The site on this plastocyanin from Hyphomicrobiales poses a mixed chemical problem. Exposed leucine, valine and methionine side chains sit on loops among charged groups and open backbone, so a binder must cover the greasy parts without stranding the polar ones. Nothing here is measured: structures and outcomes alike are computed.

The target sequence: MSVLPRLCLAAGLSLMGTAASAATIEVTIEQLTFKPAVVTARPGDTILWRNKDVMDHTATSKGNFDVVIPSGKSGSTVVKNSGSFDYDCRYHPNMKGRIEVGR

The starting antibody Fv, and first incumbent: VH: EVQLVQSGAEVKKPGESLKISCKGSGYTFTEYKIGWVRQMPGKGLEWMGDISPEHDESYYSEKFKVQVTISADKSISTAYLQWSSLKASDTAMYYCARAKPDSTMYYDYWGQGTLVTVSS VL: DIVMTQTPLSLSVTPGQPASISCRSSQSLVSNNGIILLHWYLQKPGQSPQLLIYEASNRAEGVPDRFSGSGSGTDFTLKISRVEAEDVGVYYCMQTIQRPLTFGQGTKVEIK

Structure prediction before any mutation:
């Protein structure tokens, strides 16, 4: 569940700070759904989709990301901006998800 | 228009190798997965596995995983099923079929079948 | 593996009469999105299988409207409203909700 941190953000009681590691948030694609459908992230986190279905899928938010995830494979994106990002599969528009990116 | 044309019937002996083919035409070959289905004489249909020519990814039924190799050459729009060492129990009709990977994976077109006979 | 069980395994029908074929799966074939991942094929004598019904109830192109599919969950039915001589062959259900893809045993339909 972790992405190797490239950021050293020092935060601490000594005012020297510590770097927080970026997280990897897994979303499983199964039975034509995103599981979980809603995830919470912070800027710099990676969303990792794992496709367990027999068909190909995407995770697509127009203007934000378009990740193709072939059957049995994974795909990922790094969320950079805070906000609420609805997405779906371009092949199966009733497959819906959302990433809530806080600060 | 859409066609899947398979290689001709084969008569083989146990222990011999074999590679049979399935050539797609009338459509964009790399947009579809190719599945292989076995039908033993007088029996029903068995899914053996499939391949995505675009991604060069194959998946096997556990029953067939170590017995056959599924491959494709997208430059000539052809998928293959091959054995390194045939057994008499491999005697069967073998079909290829296509499915669009962004659909629900039903097979909309099938090849004509390749009869493989393995006997002493 | 999902086991697909068809009944009956053999069916002899007077021409012009209806026929009904049942397919039962060991697990639900309804995706979490509500799409039903159950399909029907006909293999006429000496021929390759051909698609009849996809996603439980949709007729493939060129399939006559005397063929209909229904069902959900684990229980599915293919109906032929008036059997014709060209409908003779073996009917198979197939699931695509998970690998390995699996077929029913087949139902042989013949004219009496």
């Amino acid at each position: 569940m972790s992405v190797l941190p490239r950021l050293c953000l020092a935060a601490g009681l000594s005012l020297m700070g510590t770097a927080a590691s970026a997280a990897t948030i897994e979303v499983t694609i199964e039975q034509l759904t995103f599981k979980p459908a809603v995830v919470t992230a912070r800027p710099g986190d990676t969303i990792l989709w794992r496709n367990k279905d027999v068909m190909d899928h995407t995770a697509t938010s127009k203007g934000n990301f378009d990740v193709v995830i072939p059957s049995g494979k994974s795909g990922s994106t790094v969320v950079k901006n805070s906000g609420s990002f609805d997405y779906d599969c371009r092949y199966h528009p009733n497959m819906k998800g959302r990433i809530e990116v806080g600060r | 228009e859409v066609q899947l044309v398979q290689s001709g019937a084969e008569v083989k002996k146990p222990g011999e190798s074999l590679k049979i083919s399935c050539k797609g035409s009338g459509y964009t070959f790399t947009e579809y997965k190719i599945g292989w289905v076995r039908q033993m004489p007088g029996k029903g249909l068995e899914w053996m596995g499939d391949i995505s020519p675009e991604h060069d990814e194959s998946y096997y039924s556990e029953k067939f995983k170590v017995q056959v190799t599924i491959s494709a050459d997208k430059s000539i729009s052809t998928a293959y099923l091959q054995w390194s060492s045939l057994k008499a129990s491999d005697t069967a009709m073998y079909y290829c079929a296509r499915a669009k990977p962004d659909s629900t994976m039903y097979y909309d077109y099938w090849g004509q079948g390749t009869l493989v006979t393995v006997s002493s | 593996d999902i086991v697909m069980t068809q009944t009956p395994l053999s069916l002899s029908v007077t021409p012009g009469q209806p026929a009904s074929i049942s397919c039962r799966s060991s697990q639900s074939l309804v995706s979490n999105n509500g799409i039903i991942l159950l399909h029907w094929y006909l293999q006429k004598p000496g021929q390759s299988p051909q698609l009849l019904i996809y996603e439980a109830s949709n007729r493939a192109e060129g399939v006559p409207d005397r063929f209909s599919g229904s069902g959900s969950g684990t229980d599915f039915t293919l109906k032929i409203s008036r059997v014709e001589a060209e409908d003779v062959g073996v009917y198979y259900c197939m699931q695509t909700i998970q690998r390995p893809l699996t077929f029913g045993q087949g139902t042989k339909v013949e004219i009496k």

Numbering runs sequentially along each chain. Binder residues are marked heavy or light, and all others are the target's.

If the binder is given heavy H55F and heavy P101R, it will likely bind about as before. Either ring at heavy 55 rests on P70. The arginine, in CDR-H3, keeps proline's backbone hydrogen bond with D56 and adds a salt bridge, yet the pair brings no net benefit and is dropped.

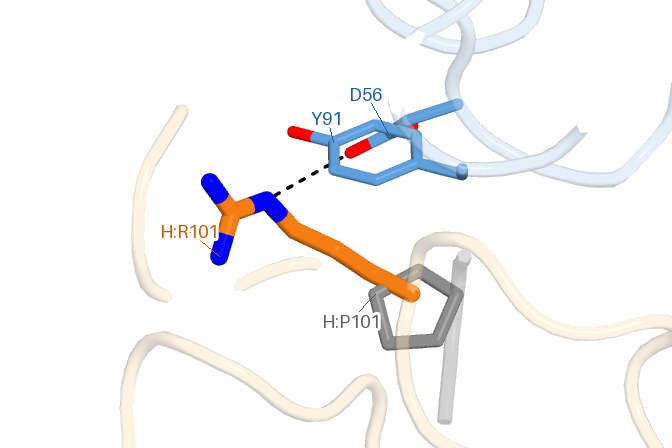
Heavy P101R, old side chain gray and new orange, with target D56 and Y91 in blue. Throughout, dashed lines are the polar contacts of just the one model drawn; only those that persist from model to model count as bonds in the text.

Predicted affinity for the variant with light N33Q and light I35M goes down. In CDR-L1, glutamine reaches M95 but gives up asparagine's packing on L32 and its hydrogen bond to that backbone. Methionine keeps isoleucine's L32 contact and adds H92. The looser hold on L32 may be the cost.

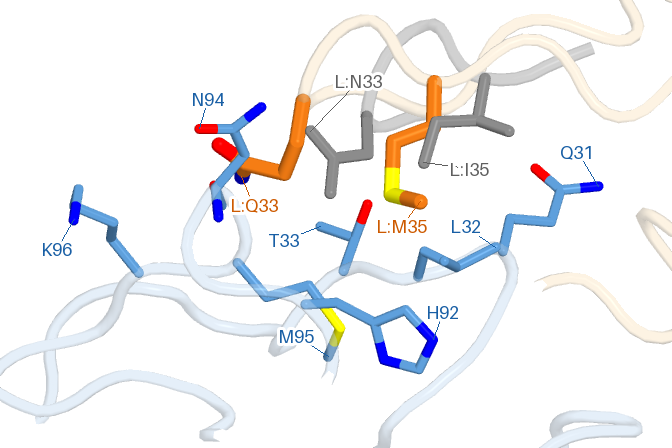
Light N33Q and I35M with target L32, H92, N94 and M95.

Calculations indicate that heavy K33W with light R99W disfavors complex formation. The lysine bonds to V54's backbone and pairs with D56, while the arginine lies against V54 and bonds to S71. Neither tryptophan can be placed reliably, so contacts offer no firm explanation.

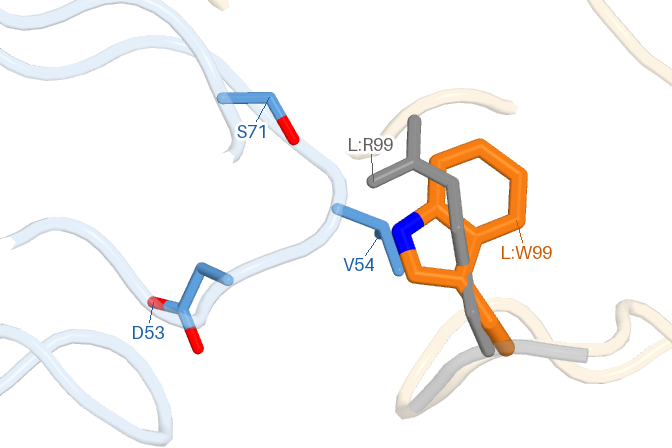
Light R99W with target D53, V54 and S71.

Set against the incumbent, the variant with heavy D102T and light N32D is far superior in modelled binding. The new aspartate trades asparagine's T33 contacts for a salt bridge with K35 and another hydrogen bond to Q31. Threonine preserves the Y91 packing and backbone bond to H92 while removing a negative charge near D56. Heavy S103 gains a bond to H92, and heavy K33 lets go of V54 and D56. Better charge matching plausibly helps at either site, and both changes enter the new incumbent.

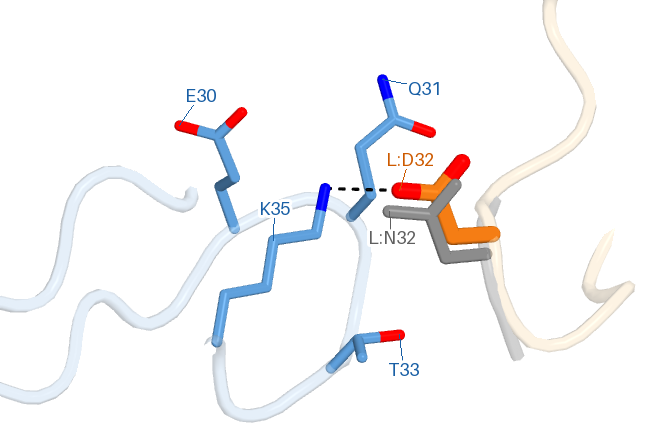
Light N32D with target Q31, T33 and K35.

My read on heavy M105W with light D32Y is a large loss in predicted affinity. Tryptophan covers V54 and M55, as methionine does. Tyrosine spreads over E30, Q31, T33 and K35 but forfeits the salt bridge, which broader packing may not replace.

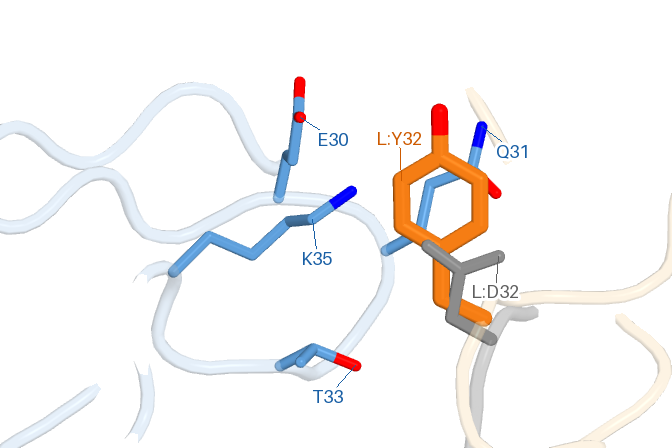
Light D32Y with target E30, Q31, T33 and K35.

Given heavy T102L and light R99W, the binder is expected to bind far worse. Leucine retains threonine's contacts and also presses on D56 and H57, perhaps shielding a charge from water. Tryptophan stays on V54 but loses arginine's hydrogen bond to S71.

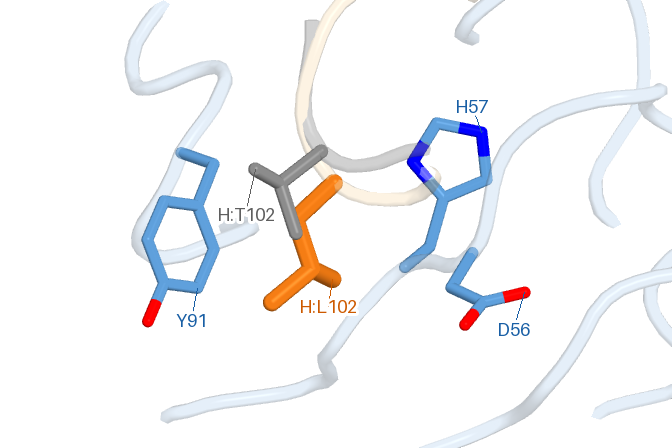
Heavy T102L with target D56, H57 and Y91.

Predicted affinity with heavy H55Y and heavy T102D falls. Tyrosine keeps histidine's P70 contact, and aspartate keeps threonine's contacts with Y91 and H92. Since the partners are unchanged, restored negative charge near D56 is only a suspected cause.

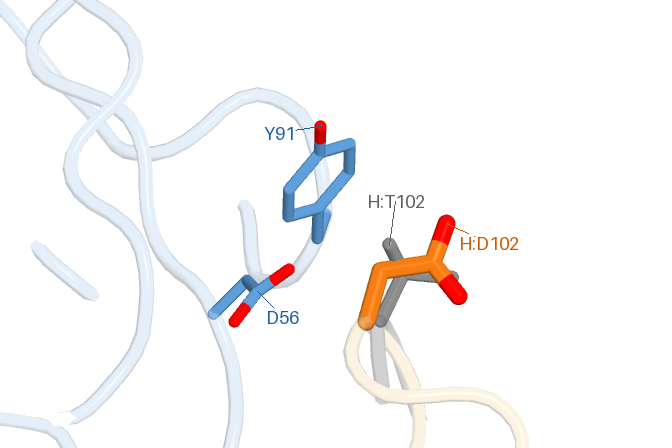
Heavy T102D with target D56 and Y91.

By calculation, light D32I with light Q98F disfavors the complex. Isoleucine touches T33 but abandons aspartate's Q31 hydrogen bonds and K35 salt bridge. Light 98 only grazes V54 with either side chain, so the lost polar contacts seem the likelier cause.

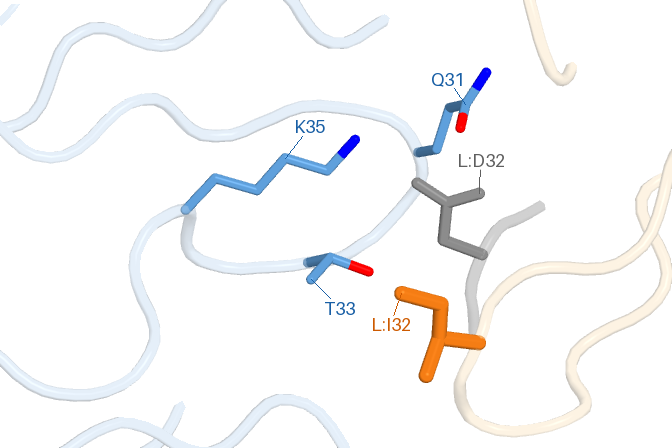
Light D32I with target Q31, T33 and K35.

Compared with the incumbent, heavy T104V with light N33G is indistinguishable in predicted binding. Valine settles on M55, which threonine only brushes. Glycine exchanges asparagine's L32 contacts for a backbone bond to N94. Gains and losses may cancel, and the incumbent stays.

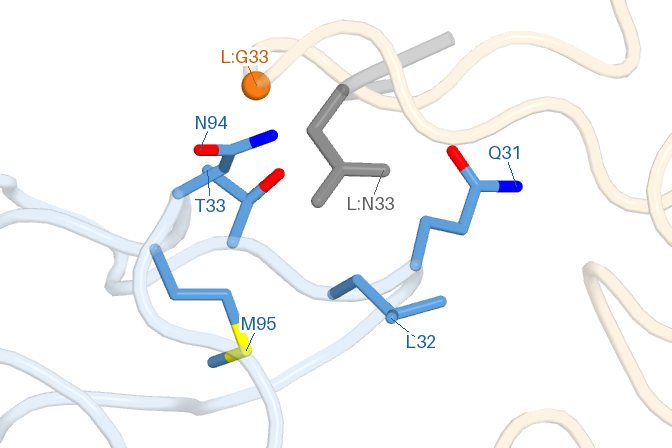
Light N33G with target L32, T33 and N94.

For heavy M105L with light L101I, I expect a large loss in affinity. Leucine at heavy 105 still meets V54 and M55, while light 101 loses a marginal touch on V54. These small differences do not explain the drop, though side-chain shape may matter.

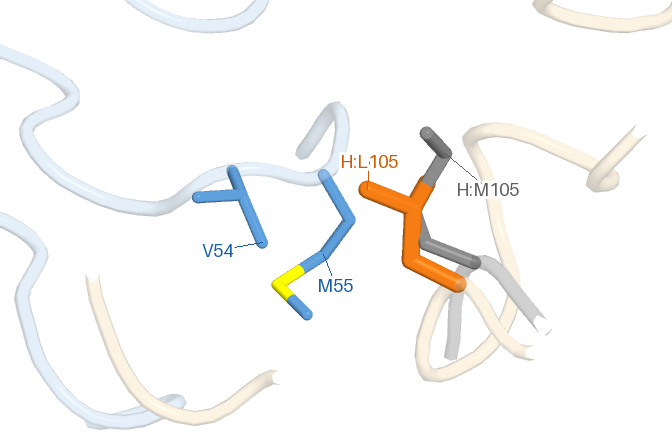
Heavy M105L with target V54 and M55.

If the binder takes heavy P101D and light T96N, it is predicted to bind far worse. Aspartate touches more of the target than proline but sets its charge beside D56, which suggests repulsion. Light 96 remains peripheral. Heavy T102 also loses its H92 bond, and heavy M105 leaves V54.

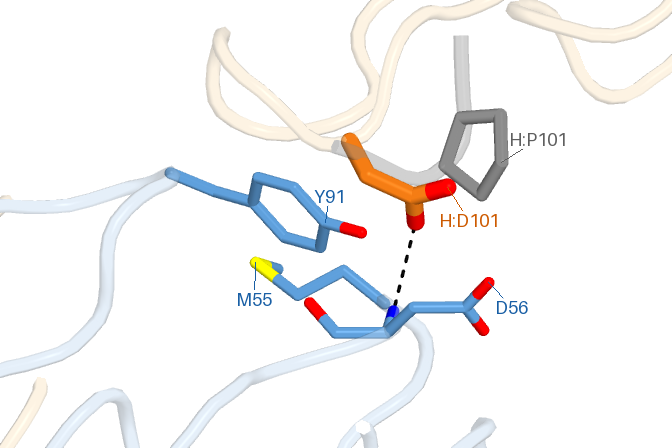
Heavy P101D with target M55, D56 and Y91.

Computed affinity with heavy K33S and heavy E57W stays about the same. Serine gives up only faint lysine contacts with V54 and S71. In CDR-H2, tryptophan loses glutamate's K73 salt bridge but lies across P70 and K73, possibly an even trade. Neither change is kept.

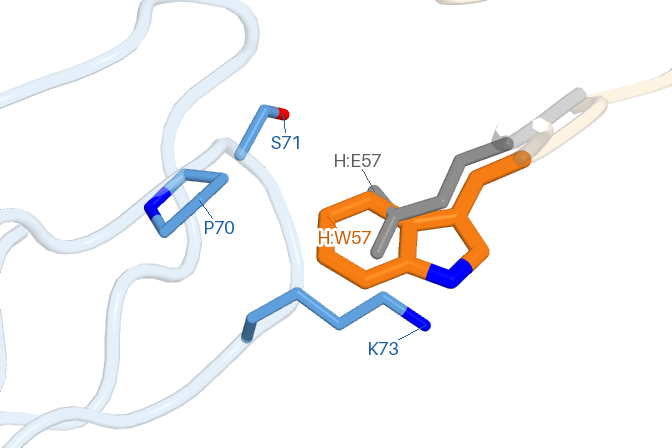
Heavy E57W with target P70, S71 and K73.

The calculations indicate that heavy H55Y with light V30L favors complex formation, and this variant becomes the incumbent. Tyrosine sits on P70 like histidine, and leucine skims Q31 like valine. The new contacts come from light N33, which packs against N94 and bonds to its backbone. The benefit may be indirect, and neither change can take sole credit.

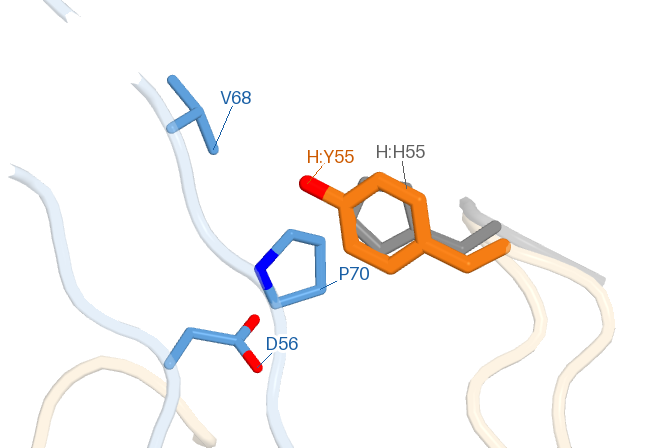
Heavy H55Y with target D56, V68 and P70.

Against this incumbent, light I97Y with light R99G is far inferior in modelled binding. In CDR-L3, tyrosine keeps isoleucine's Q31 contact, but glycine loses the S71 bond and most contact with V54. Light D32's hydrogen bonds to Q31 also vanish, suggesting that the disturbance spreads to CDR-L1.

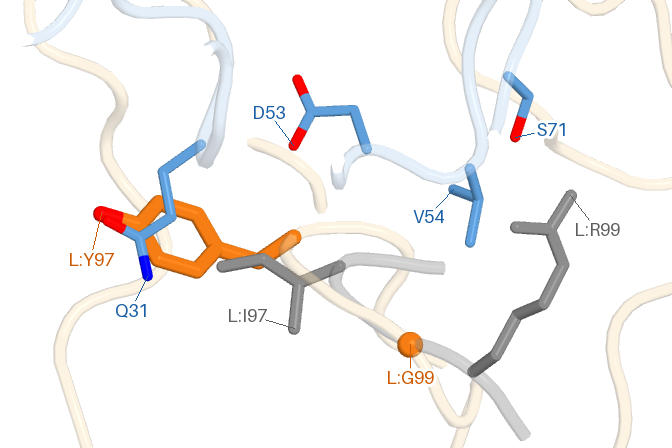
Light R99G and I97Y with target Q31, V54 and S71.

My read on heavy Y59N with light L101I is a steep fall in predicted affinity. Asparagine bonds to the backbone of S71, a residue tyrosine only skirts, but light R99 loses its own S71 bond. Light 101 contacts V54 either way. Both variants containing light L101I fare badly, which casts suspicion on it without isolating it.

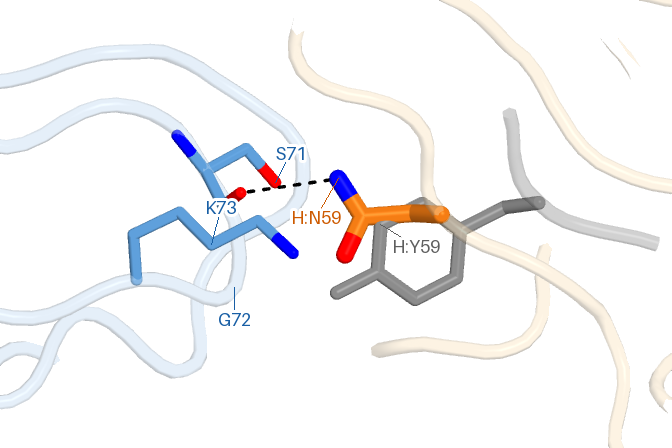
Heavy Y59N with target S71, G72 and K73.

With heavy P101N and heavy T102P, the binder is expected to bind much worse. Asparagine hydrogen-bonds to D56, but the backbone-to-backbone pairing is gone. The new proline keeps threonine's contacts, while neighboring heavy S103 loses H92. Moving the proline may reshape the loop.

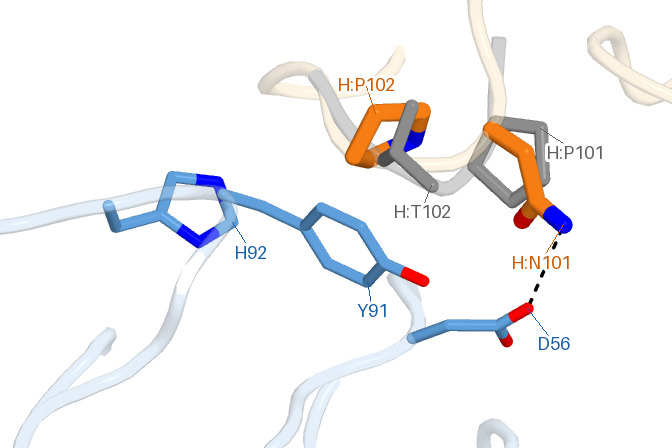
Heavy T102P and P101N with target D56, Y91 and H92.

Predicted affinity with light S31M and light Q98M drops sharply. Methionine at light 31 adds L32 to serine's Q31 contact, and light 98 stays at the fringe of V54. Light D32 loses its whole grip on Q31, perhaps displaced by its bulkier neighbor.

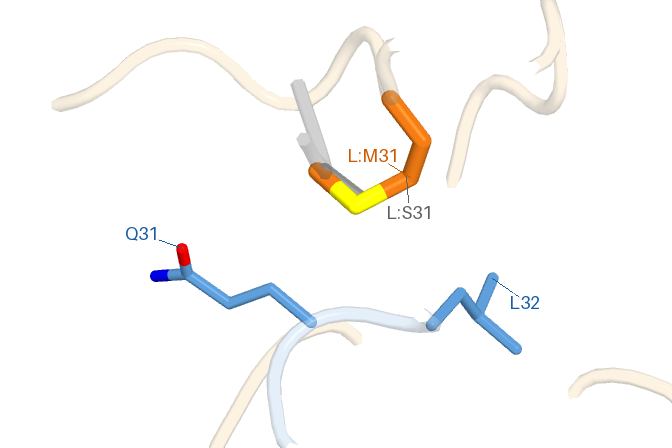
Light S31M with target Q31 and L32.

The best design carries heavy H55Y, heavy D102T, light V30L and light N32D, and is predicted to bind far better than the start, with a confidently modelled interface.

Its sequence: VH: EVQLVQSGAEVKKPGESLKISCKGSGYTFTEYKIGWVRQMPGKGLEWMGDISPEYDESYYSEKFKVQVTISADKSISTAYLQWSSLKASDTAMYYCARAKPTSTMYYDYWGQGTLVTVSS VL: DIVMTQTPLSLSVTPGQPASISCRSSQSLLSDNGIILLHWYLQKPGQSPQLLIYEASNRAEGVPDRFSGSGSGTDFTLKISRVEAEDVGVYYCMQTIQRPLTFGQGTKVEIK

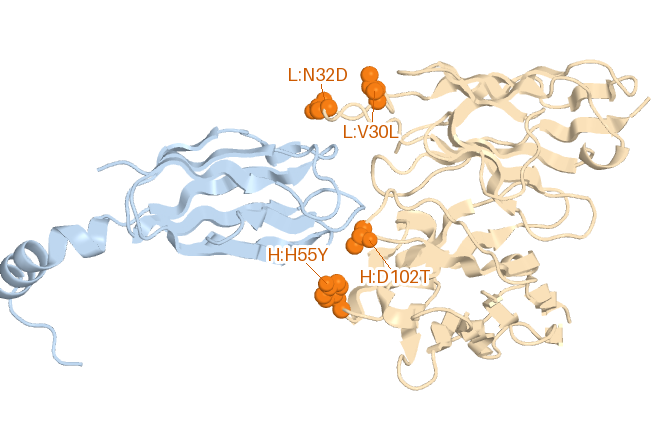
The final complex, target pale blue and binder pale orange, with side chains that differ from the start as orange spheres.

Because every variant carries two changes, the preferences of single positions are inferences. In the light chain, the predictions favor aspartate at light 32, pairing with K35 while its backbone holds Q31, and a small neighbor at light 31. Light N33, I35 and L37 cover target L32. Arginine at light 99 supplies both packing on V54 and a bond to S71, with leucine at light 101 alongside.

In the heavy chain, they favor proline at heavy 101 against D56, a small neutral residue at heavy 102 on Y91, backbone bonds from heavy 102 and 103 to H92, and flexible methionine at heavy 105 over V54 and M55. The edge at P70 and K73 looks more tolerant, accepting different rings at heavy 55 and either glutamate or tryptophan at heavy 57. The predictions argue against negative charge near D56, against reshaping the side chains around V54, and against extra packing bought at the expense of the polar contacts with Q31, K35 and S71.